Substitutions in a minibinder directed against a Saitoella complicata thioesterase domain-containing protein

The target was a thioesterase domain-containing protein from Saitoella complicata, or possibly one domain of it, with this sequence: MSDSSPKSSDADKIAYLTSILTSPLMSSGHQKHLLRTLKAVSVDDDWNIVLEMEVDDELCNPMGNLHGGAMALIVDVCTSFSGMGRGIGIAVSRNLSVSYLRPAPSGCKIQIETEVVSISKRMTLYRCTIRDAETKKIIAIGEHDKAILGGSHKL

The starting design was a 64-residue minibinder with this sequence: SPKMVKEFRIKNKDYPGKSLGQKLKIADKKAKKIAKKWHKKGYKVFWLKHPEPKSLLVEVYASR

Predicted structure:
């Protein structure tokens, strides 16, 4: 039986995700700023990830709720972390879809839950659920389909 | 499209007692040094880190 302490492999996975969050992959000034409070909470053996972040005014539409475009960015970025954990190198989005189910007002904390649906030689498919961290009610659900690009070229 | 300009490993045997988190920081420091060289040439640079059983593989990519 497991105790409540994180196992060393879990700590290693969190360290890996933290390194991604601070790396040039997040180097777009707009993306880096918008997602600056994003942090990894847990990772399982299949690289299904729970992350958390704060919803602040900069992420919101004029009605004071988390902007749909910001949710799409969150789905895009967070599901890609699952791919990186599974060893996927360079990949590009083919499809990104988001269903917006409930508003998330400024000041709330959200949890982002990723799921690896399938990984094949050339394609990966992820699901994502965004929830209110306190109530656990679903704010949005998404799917992200990425094509794995072939090998890299040296300059 | 981005092209790999450098590949190196942080080997576990060369850093006994270091956690993965510590080795990731070492990797980032080394990759930043390589990236500075390519930035001066006008390239955008990023790098990927791949944990392996006995090492941490680092791939540095550049694009214009």
């Amino acid at each position: 039986m497991s105790d409540s302490s994180p196992k060393s492999s879990d700590a290693d996975k969190i360290a890996y995700l933290t390194s991604i969050l601070t790396s040039p992959l997040m180097s777009s000034g707009h993306q880096k700023h918008l997602l600056r409070t994003l942090k990894a909470v847990s990772v399982d053996d299949d690289w299904n990830i729970v992350l958390e972040m704060e919803v602040d005014d900069e992420l919101c539409n004029p009605m004071g709720n988390l902007h749909g475009g910001a949710m799409a960015l969150i789905v895009d970025v967070c599901t890609s972390f699952s791919g990186m954990g599974r060893g996927i190198g360079i990949a590009v989005s083919r499809n990104l879809s988001v269903s917006y189910l409930r508003p998330a007002p400024s000041g709330c904390k959200i949890q982002i839950e990723t799921e690896v649906v399938s990984i094949s030689k050339r394609m990966t498919l992820y699901r994502c659920t965004i929830r209110d961290a306190e109530t656990k009610k679903i704010i949005a659900i998404g799917e992200h389909d990425k094509a794995i690009l072939g090998g890299s070229h040296k300059l | 499209s981005p092209k790999m300009v450098k590949e190196f490993r942080i080997k576990n045997k060369d850093y006994p007692g270091k956690s993965l988190g510590q080795k990731l920081k070492i990797a980032d420091k080394k990759a930043k040094k390589i990236a500075k060289k390519w930035h001066k040439k006008g390239y955008k640079v990023f790098w990927l880190k791949h944990p392996e059983p006995k090492s941490l593989l680092v791939e540095v990519y550049a694009s214009r």

The site on the target combined a helical stretch containing Asp12, Ala15, Tyr16 and Ser19, the nonpolar pair Pro24 and Leu25, and a loop containing Gly89 and Ile90. From the binder's helix, Leu20 and Leu24 rested on the helical stretch. On its second strand, Phe46, Trp47 and Leu48 covered the nonpolar pair and the loop, Lys49 hydrogen-bonded to target Tyr16 and Ser19, and Pro51 lay against Tyr16. Tyr61, on the third strand, met target Ile90.

All structures and binding outcomes were computed, and none was measured. Each variant was compared with its parent, the best design at that point.

1. Pro2Ala with Pro51Val seemed, in the prediction, to diminish affinity greatly. Binder Pro2 lay in a loop with no lasting target contact, whereas Pro51 had rested on target Tyr16. Both substitutions removed a ring that restrains the backbone. The variant could not be placed reliably on the target, and the effects of the two changes could not be separated here.

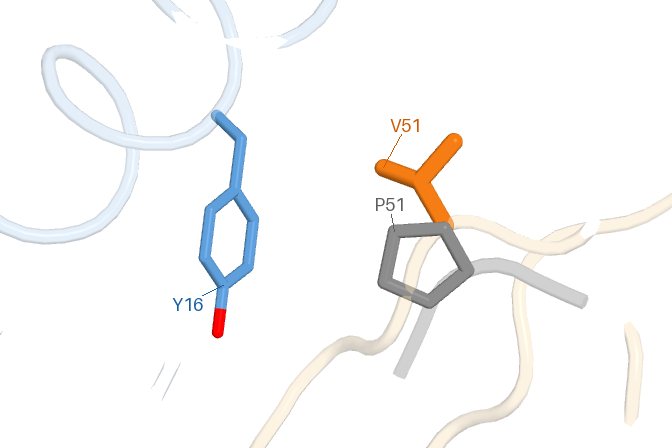
Pro51Val is shown beside target Tyr16, with the old side chain in gray, the new one in orange and target residues in blue. The close-ups each come from a single predicted structure, whose polar contacts are dashed; the text goes by what most predictions agree on, which may be fewer bonds.

2. The Pro51Val variant's predicted affinity for the target decreased. Valine ordinarily suits a strand, yet no dependable complex emerged to show what replaced the proline's contact with target Tyr16. The loss was smaller than in variant 1, suggesting that Pro2Ala had added a cost of its own.

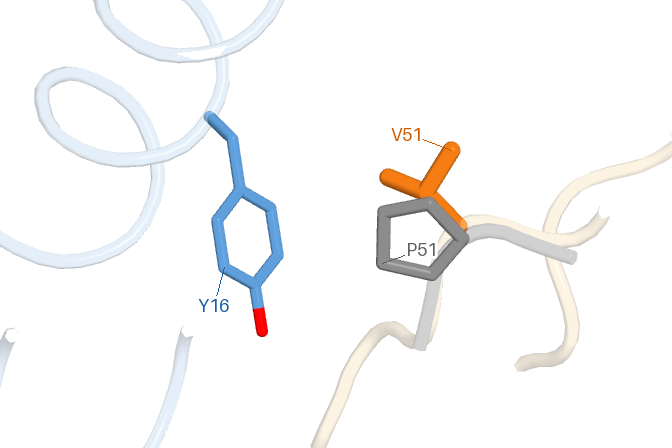
Pro51Val is shown with target Tyr16.

3. The modelled grip of the Lys3Glu, Leu20Arg variant loosened sharply. Binder Lys3, on the first strand, had no persistent contact, while Leu20 had packed against target Asp12. Arginine might have been expected to pair with that aspartate, but the binding mode became uncertain, and the loss could not be assigned to either substitution.

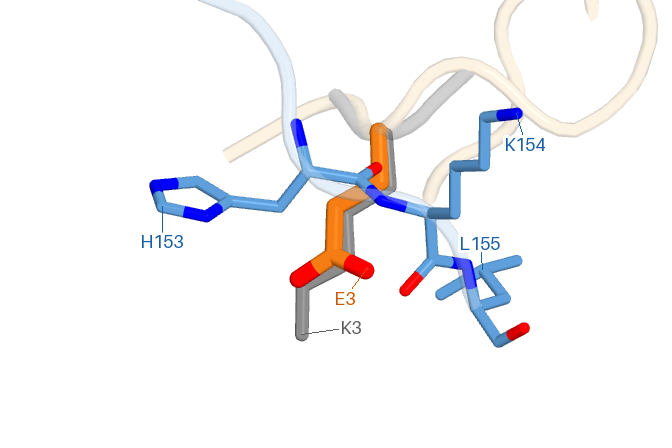
Lys3Glu is shown with target His153, Lys154 and Leu155, with the variant laid onto the parent's pose.

4. With Leu24Ala and Pro51Val engineered into the binder, the target was predicted to find it a tighter partner. In the helix, Leu24 had touched target Ala15, Tyr16 and Ser19, whereas alanine touched only Tyr16, and the binder settled in a shifted position. Val51 kept the proline's contact with Tyr16, reached target Trp47 and Gly85, and formed backbone-to-backbone hydrogen bonds with Met84 and Gly87. Unlike proline, valine has an amide hydrogen to donate. Binder Ser19 also gained target Asp12, and Leu20 gained Lys13 and Tyr16, although Leu48 lost Gly89. Since Pro51Val alone had been unfavorable, the smaller residue at 24 plausibly allowed the approach that valine needed. Leu24Ala was not tested alone. This variant became the parent.

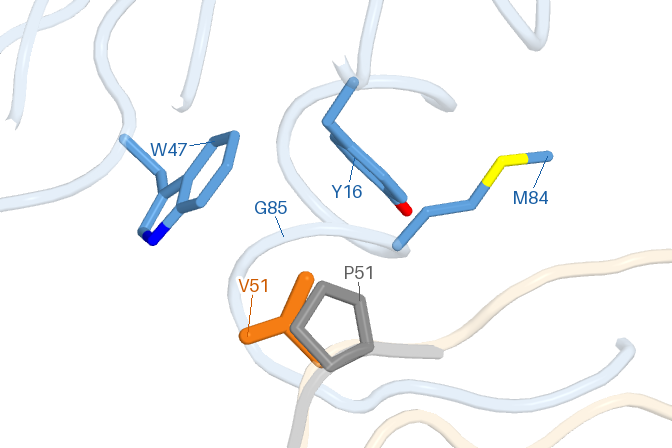
Pro51Val is shown with target Tyr16, Trp47, Met84 and Gly85, with the old binder laid onto the new pose.

5. The His39Arg variant showed greatly reduced predicted binding. His39, in the binder's helix, had made no sustained contact with the target, and the longer, positively charged arginine left the complex without a reliable arrangement. The contacts did not explain this result.

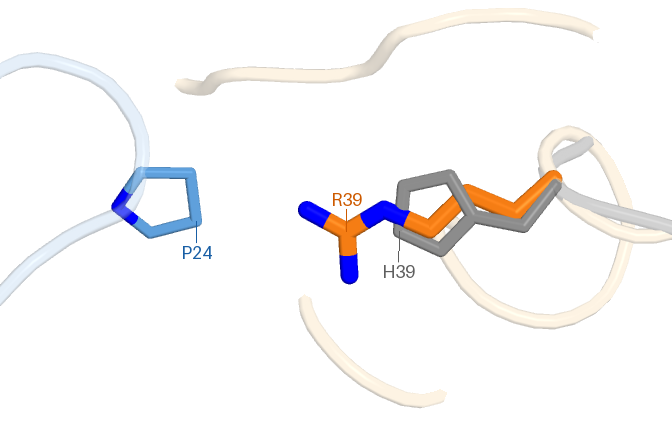
His39Arg is shown with target Pro24, with the variant laid onto the parent's pose.

6. When His50Leu was put into the binder, computed affinity rose substantially. His50, on the second strand, had lain against target Gly87, Ile88 and Gly89 and hydrogen-bonded to the Ile88 backbone. Leucine gave up that bond, retained the packing and additionally reached Met84. Nonpolar contact with the methionine and the glycine-rich loop was apparently worth more than the polar interaction. The new parent thus carried Leu24Ala, His50Leu and Pro51Val.

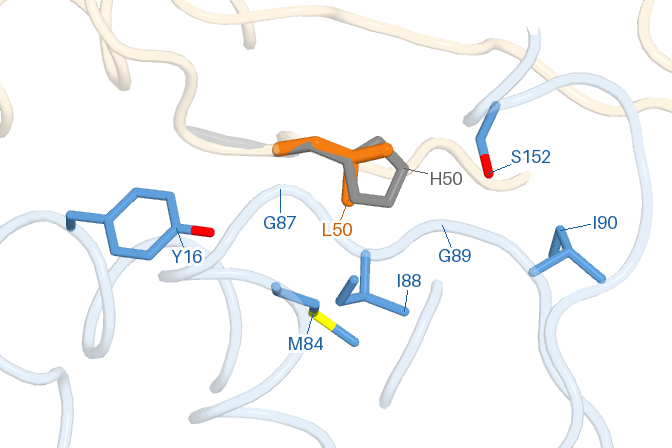
His50Leu is shown with target Tyr16, Met84, Gly87, Ile88, Gly89, Ile90 and Ser152.

7. Lys49Arg appeared to diminish modelled affinity severely. Binder Lys49 had bonded to target Tyr16 through its backbone and to Ser19 through its side chain. Arginine preserved the charge, but no trustworthy placement was obtained. Its broad guanidinium group may have fitted poorly where lysine's compact amino group had reached the serine.

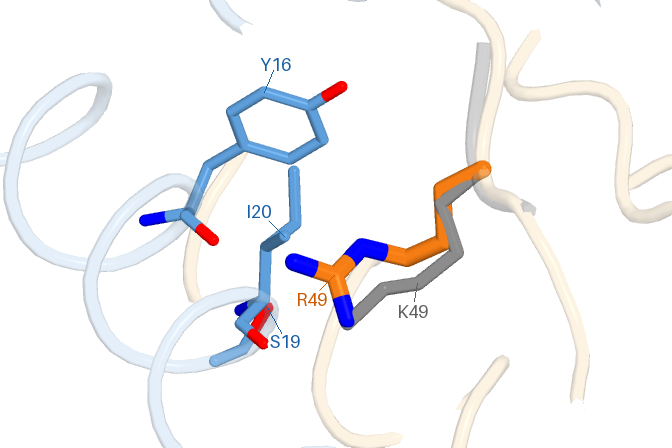
Lys49Arg is shown with target Tyr16, Ser19 and Ile20, with the variant laid onto the parent's pose.

8. The Phe46Tyr, Val51Leu variant's computed affinity decreased. Binder Tyr46 covered target Pro24 and Leu25 as phenylalanine had, so its hydroxyl brought no new partner. Leu51 retained target Trp47 and Gly85 and the backbone bonds to Met84 and Gly87, but lost Tyr16. That loss offered one explanation, although a polar hydroxyl beside a nonpolar patch could also have contributed.

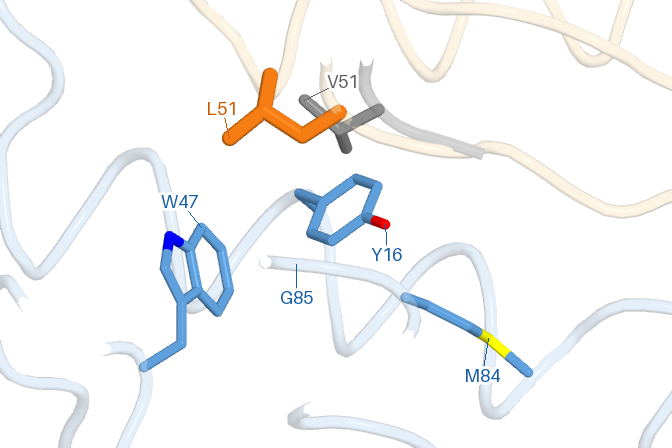
Val51Leu is shown with target Tyr16, Trp47, Met84 and Gly85.

9. The predicted grip of the Tyr61Lys variant loosened. On the binder's third strand, both the old and the new residue packed against target Ile90. The contact therefore survived, but a flexible, charged chain probably covered the isoleucine less effectively than a flat aromatic ring.

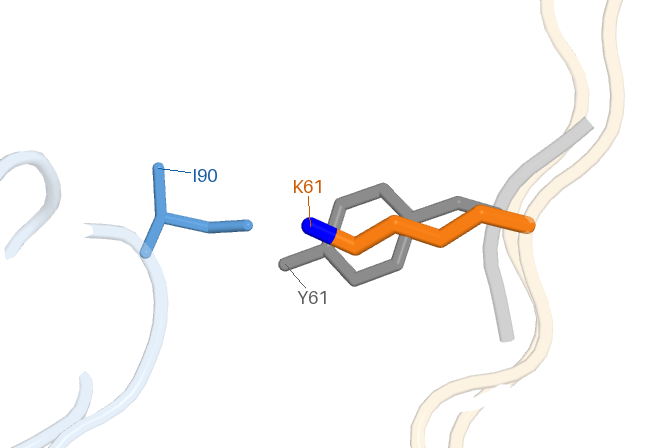
Tyr61Lys is shown with target Ile90.

10. Given Ala24Val and Glu59Asp, the binder was expected to be a looser partner for the target. Val24 still touched target Tyr16, and Asp59, like the glutamate, only grazed Ser152. Target Asp12 lost its contact with binder Ser19 and gained one with Leu20. The bulkier valine, which is also less suited to helices, may have displaced the helix a little, but neither substitution was isolated.

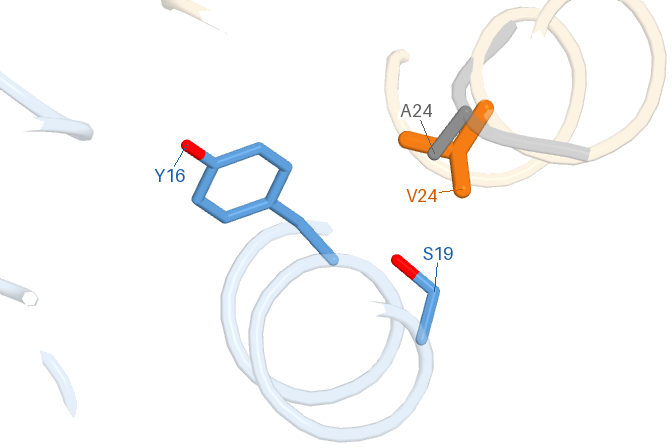
Ala24Val is shown with target Tyr16 and Ser19.

11. The Leu20Met, Tyr61His variant showed much weaker binding in the prediction. Binder Leu20 had nestled against target Lys13, Tyr16 and Trp47, and Tyr61 against Ile90. Methionine is more flexible than leucine, and histidine is smaller and more polar than tyrosine. Either change could have weakened the packing, but the modelled complex was too uncertain to distinguish them.

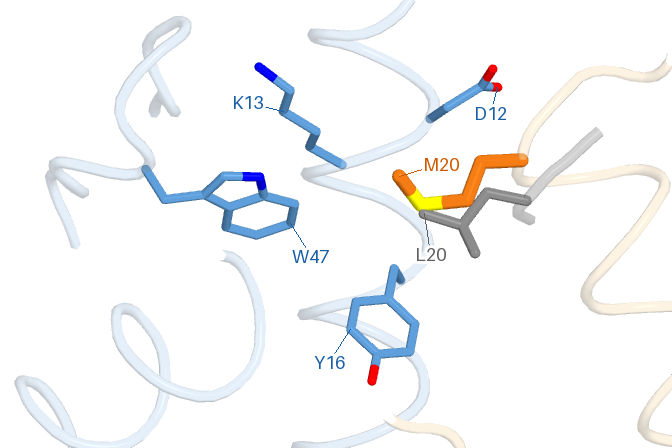
Leu20Met is shown with target Asp12, Lys13, Tyr16 and Trp47.

12. When Ser19Tyr and Val45Asn were introduced, predicted affinity fell steeply. Binder Ser19, in a loop, had touched target Asp12, while Val45, on the second strand, had only brushed Pro24. No convincing complex was found. Tyrosine may have crowded the aspartate, or asparagine, which favors strands less than valine does, may have unsettled the binding strand.

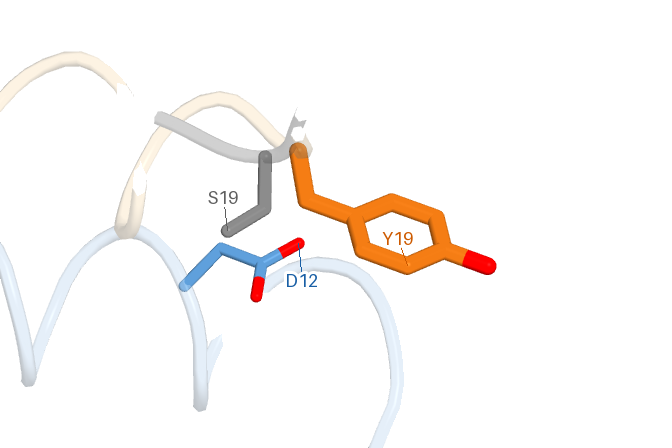
Ser19Tyr is shown with target Asp12, with the variant laid onto the parent's pose.

13. Val51Met seemed to diminish computed affinity. Methionine kept the packing against target Tyr16, Trp47 and Gly85 and the backbone bond to Met84, but the bond to Gly87 disappeared. Target Asp12 again exchanged binder Ser19 for Leu20. Together with variant 8, this suggested that compact, beta-branched valine satisfied packing and backbone pairing at once, whereas longer side chains sacrificed part of one or the other.

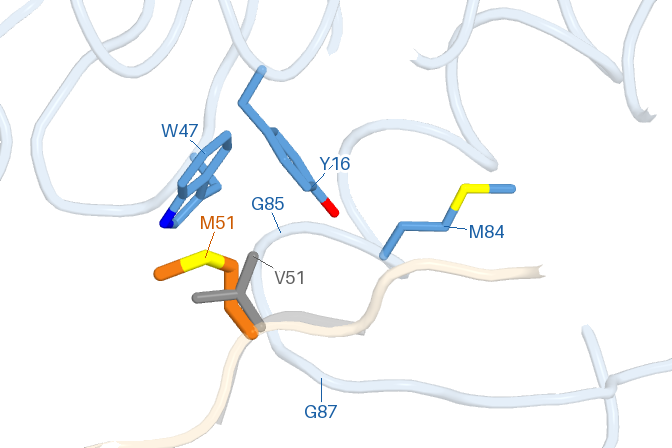
Val51Met is shown with target Tyr16, Trp47, Met84, Gly85 and Gly87.

14. The Leu20Trp, Leu50Asn variant's predicted affinity decreased drastically. A bulky indole replaced the leucine lying against target Lys13, Tyr16 and Trp47, and a polar amide replaced the one covering Met84 and Gly87 to Gly89. The binder no longer adopted a well-defined position. Crowding at the first site and lost nonpolar contact at the second were both plausible causes.

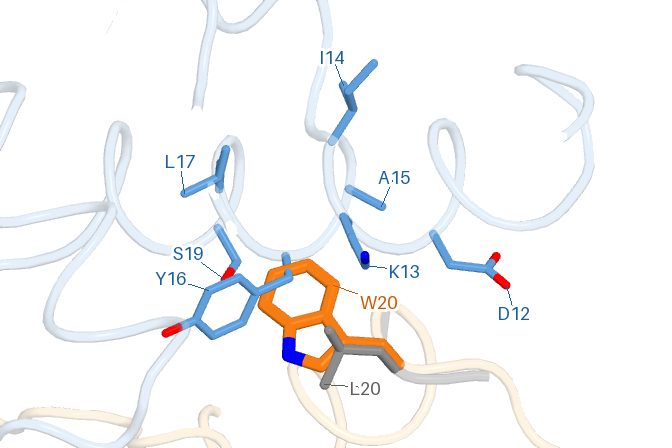
Leu20Trp is shown with target Asp12 through Leu17 and Ser19, with the variant laid onto the parent's pose.

15. The computed grip of the Lys49Leu, Glu59Phe variant loosened greatly. Binder Leu49 kept the backbone bond to target Tyr16 but could not make the side-chain bond to Ser19, which bonded to binder Asp28 instead. Phe59 packed against target Ser152, which glutamate had scarcely reached. These new contacts evidently did not compensate for the cost of the paired substitutions.

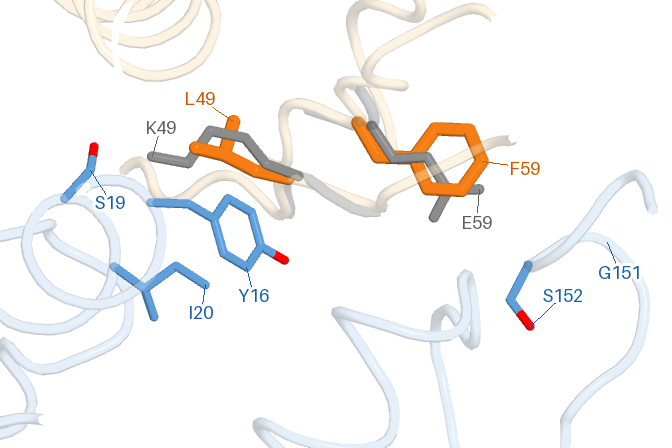
Lys49Leu and Glu59Phe are shown with target Tyr16, Ser19, Ile20, Gly151 and Ser152.

16. With Lys49Leu alone, the target was predicted to find the binder a looser partner. The backbone bond to target Tyr16 again persisted and the bond to Ser19 was lost, while binder Leu48 gained contact with Met84. The missing hydrogen bond was the likeliest cause. The milder decline than in variant 15 implied that Glu59Phe had been harmful there, despite its added packing.

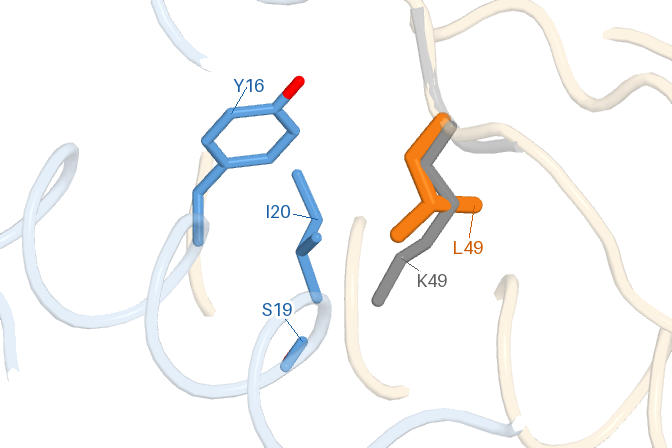
Lys49Leu is shown with target Tyr16, Ser19 and Ile20.

17. The Lys49Phe variant showed sharply reduced modelled binding. Phenylalanine preserved the backbone bond to target Tyr16 and packed against both Tyr16 and Ser19, but offered the serine no hydrogen bond. With arginine and leucine also unfavorable, position 49 appeared to need a slender side chain with a polar tip, and the bulkier replacements cost the most.

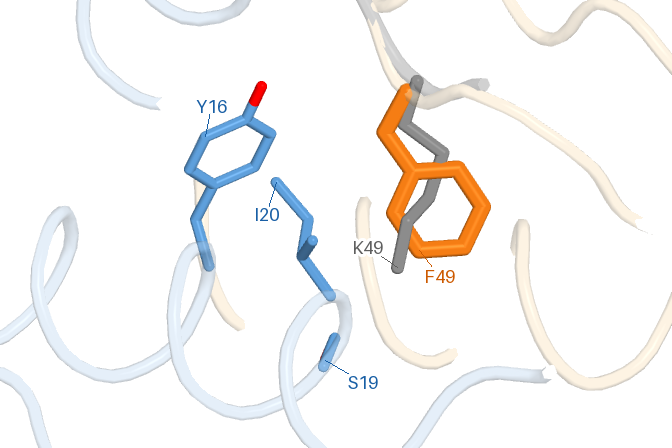
Lys49Phe is shown with target Tyr16, Ser19 and Ile20.

18. When Leu50Gln and Leu57Lys were put into the binder, expected affinity fell markedly. The binder moved, and Gln50 lost leucine's contacts with target Met84 and Gly87 to Gly89, merely skimming Tyr100. Lys57, on the third strand, lost a marginal contact with target Ser152. The result was consistent with a nonpolar preference at position 50, although a contribution from Leu57Lys could not be excluded.

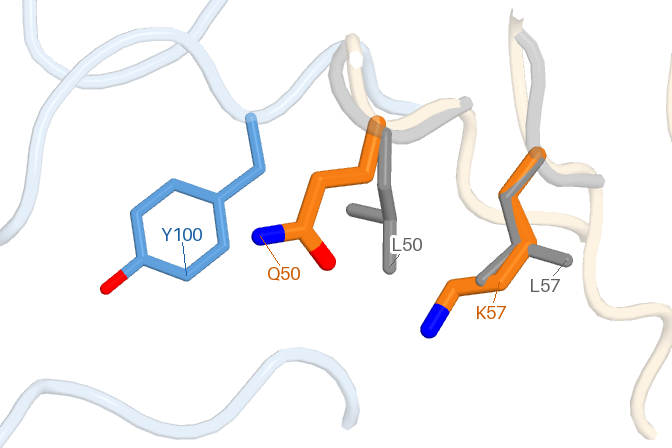
Leu50Gln and Leu57Lys are shown with target Tyr100, with the old binder laid onto the new pose.

19. Asp28Gly with Glu59Arg seemed to diminish predicted affinity greatly. Binder Asp28 had lightly touched target Ser19, and glycine made no lasting contact. Position 59 exchanged a faint contact with target Ser152 for one with Gly89 as the binder changed position. Such peripheral contacts explained little, but glycine may have weakened the helix, or the charge reversal may have disturbed the fit.

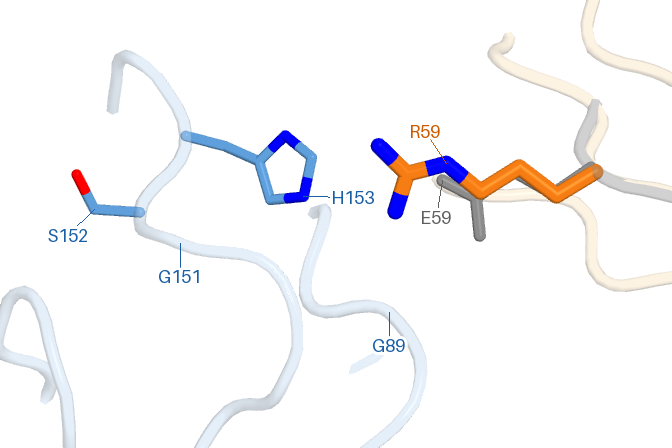
Glu59Arg is shown with target Gly89, Gly151, Ser152 and His153.

The best design overall was variant 6, carrying Leu24Ala, His50Leu and Pro51Val. Its predicted binding far surpassed that of the starting design, and its interface was modelled with confidence. Its sequence was: SPKMVKEFRIKNKDYPGKSLGQKAKIADKKAKKIAKKWHKKGYKVFWLKLVEPKSLLVEVYASR

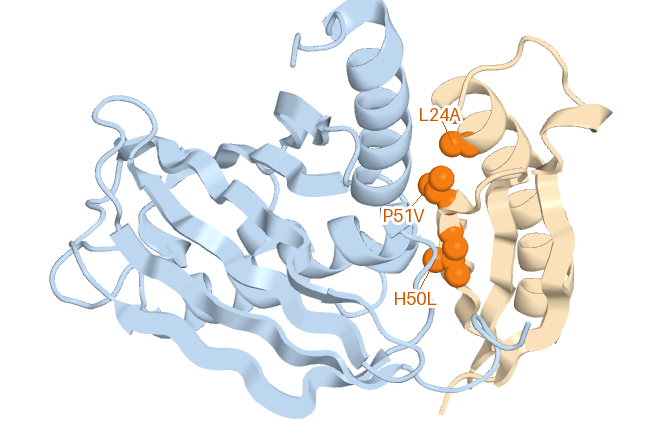
The final complex is shown with the target in pale blue, the binder in pale orange and the side chains that differ from the start as orange spheres.

For this target, the predictions favored an interface carried by the binder's second strand. Phe46, Trp47 and Leu48 supplied nonpolar cover for target Pro24, Leu25, Gly89 and Ile90. Position 49 was best served by lysine, bonded to target Tyr16 and Ser19, and position 50 by leucine against Met84 and the glycine-rich loop. Position 51 suited a compact valine, packed against target Tyr16, Trp47 and Gly85 with its backbone paired to Met84 and Gly87, but valine helped only in company with a small alanine at 24. Leu20, against target Lys13, Tyr16 and Trp47, and an aromatic Tyr61 over Ile90 supported the strand on either side.

The predictions disfavored arginine or nonpolar residues at binder position 49, methionine at 51, lysine at 61 and, for reasons the contacts did not reveal, arginine at 39. On the weaker evidence of paired substitutions, they also argued against polar residues at 50, leucine at 51, added bulk at 19 or 24, and replacing Leu20 or Glu59.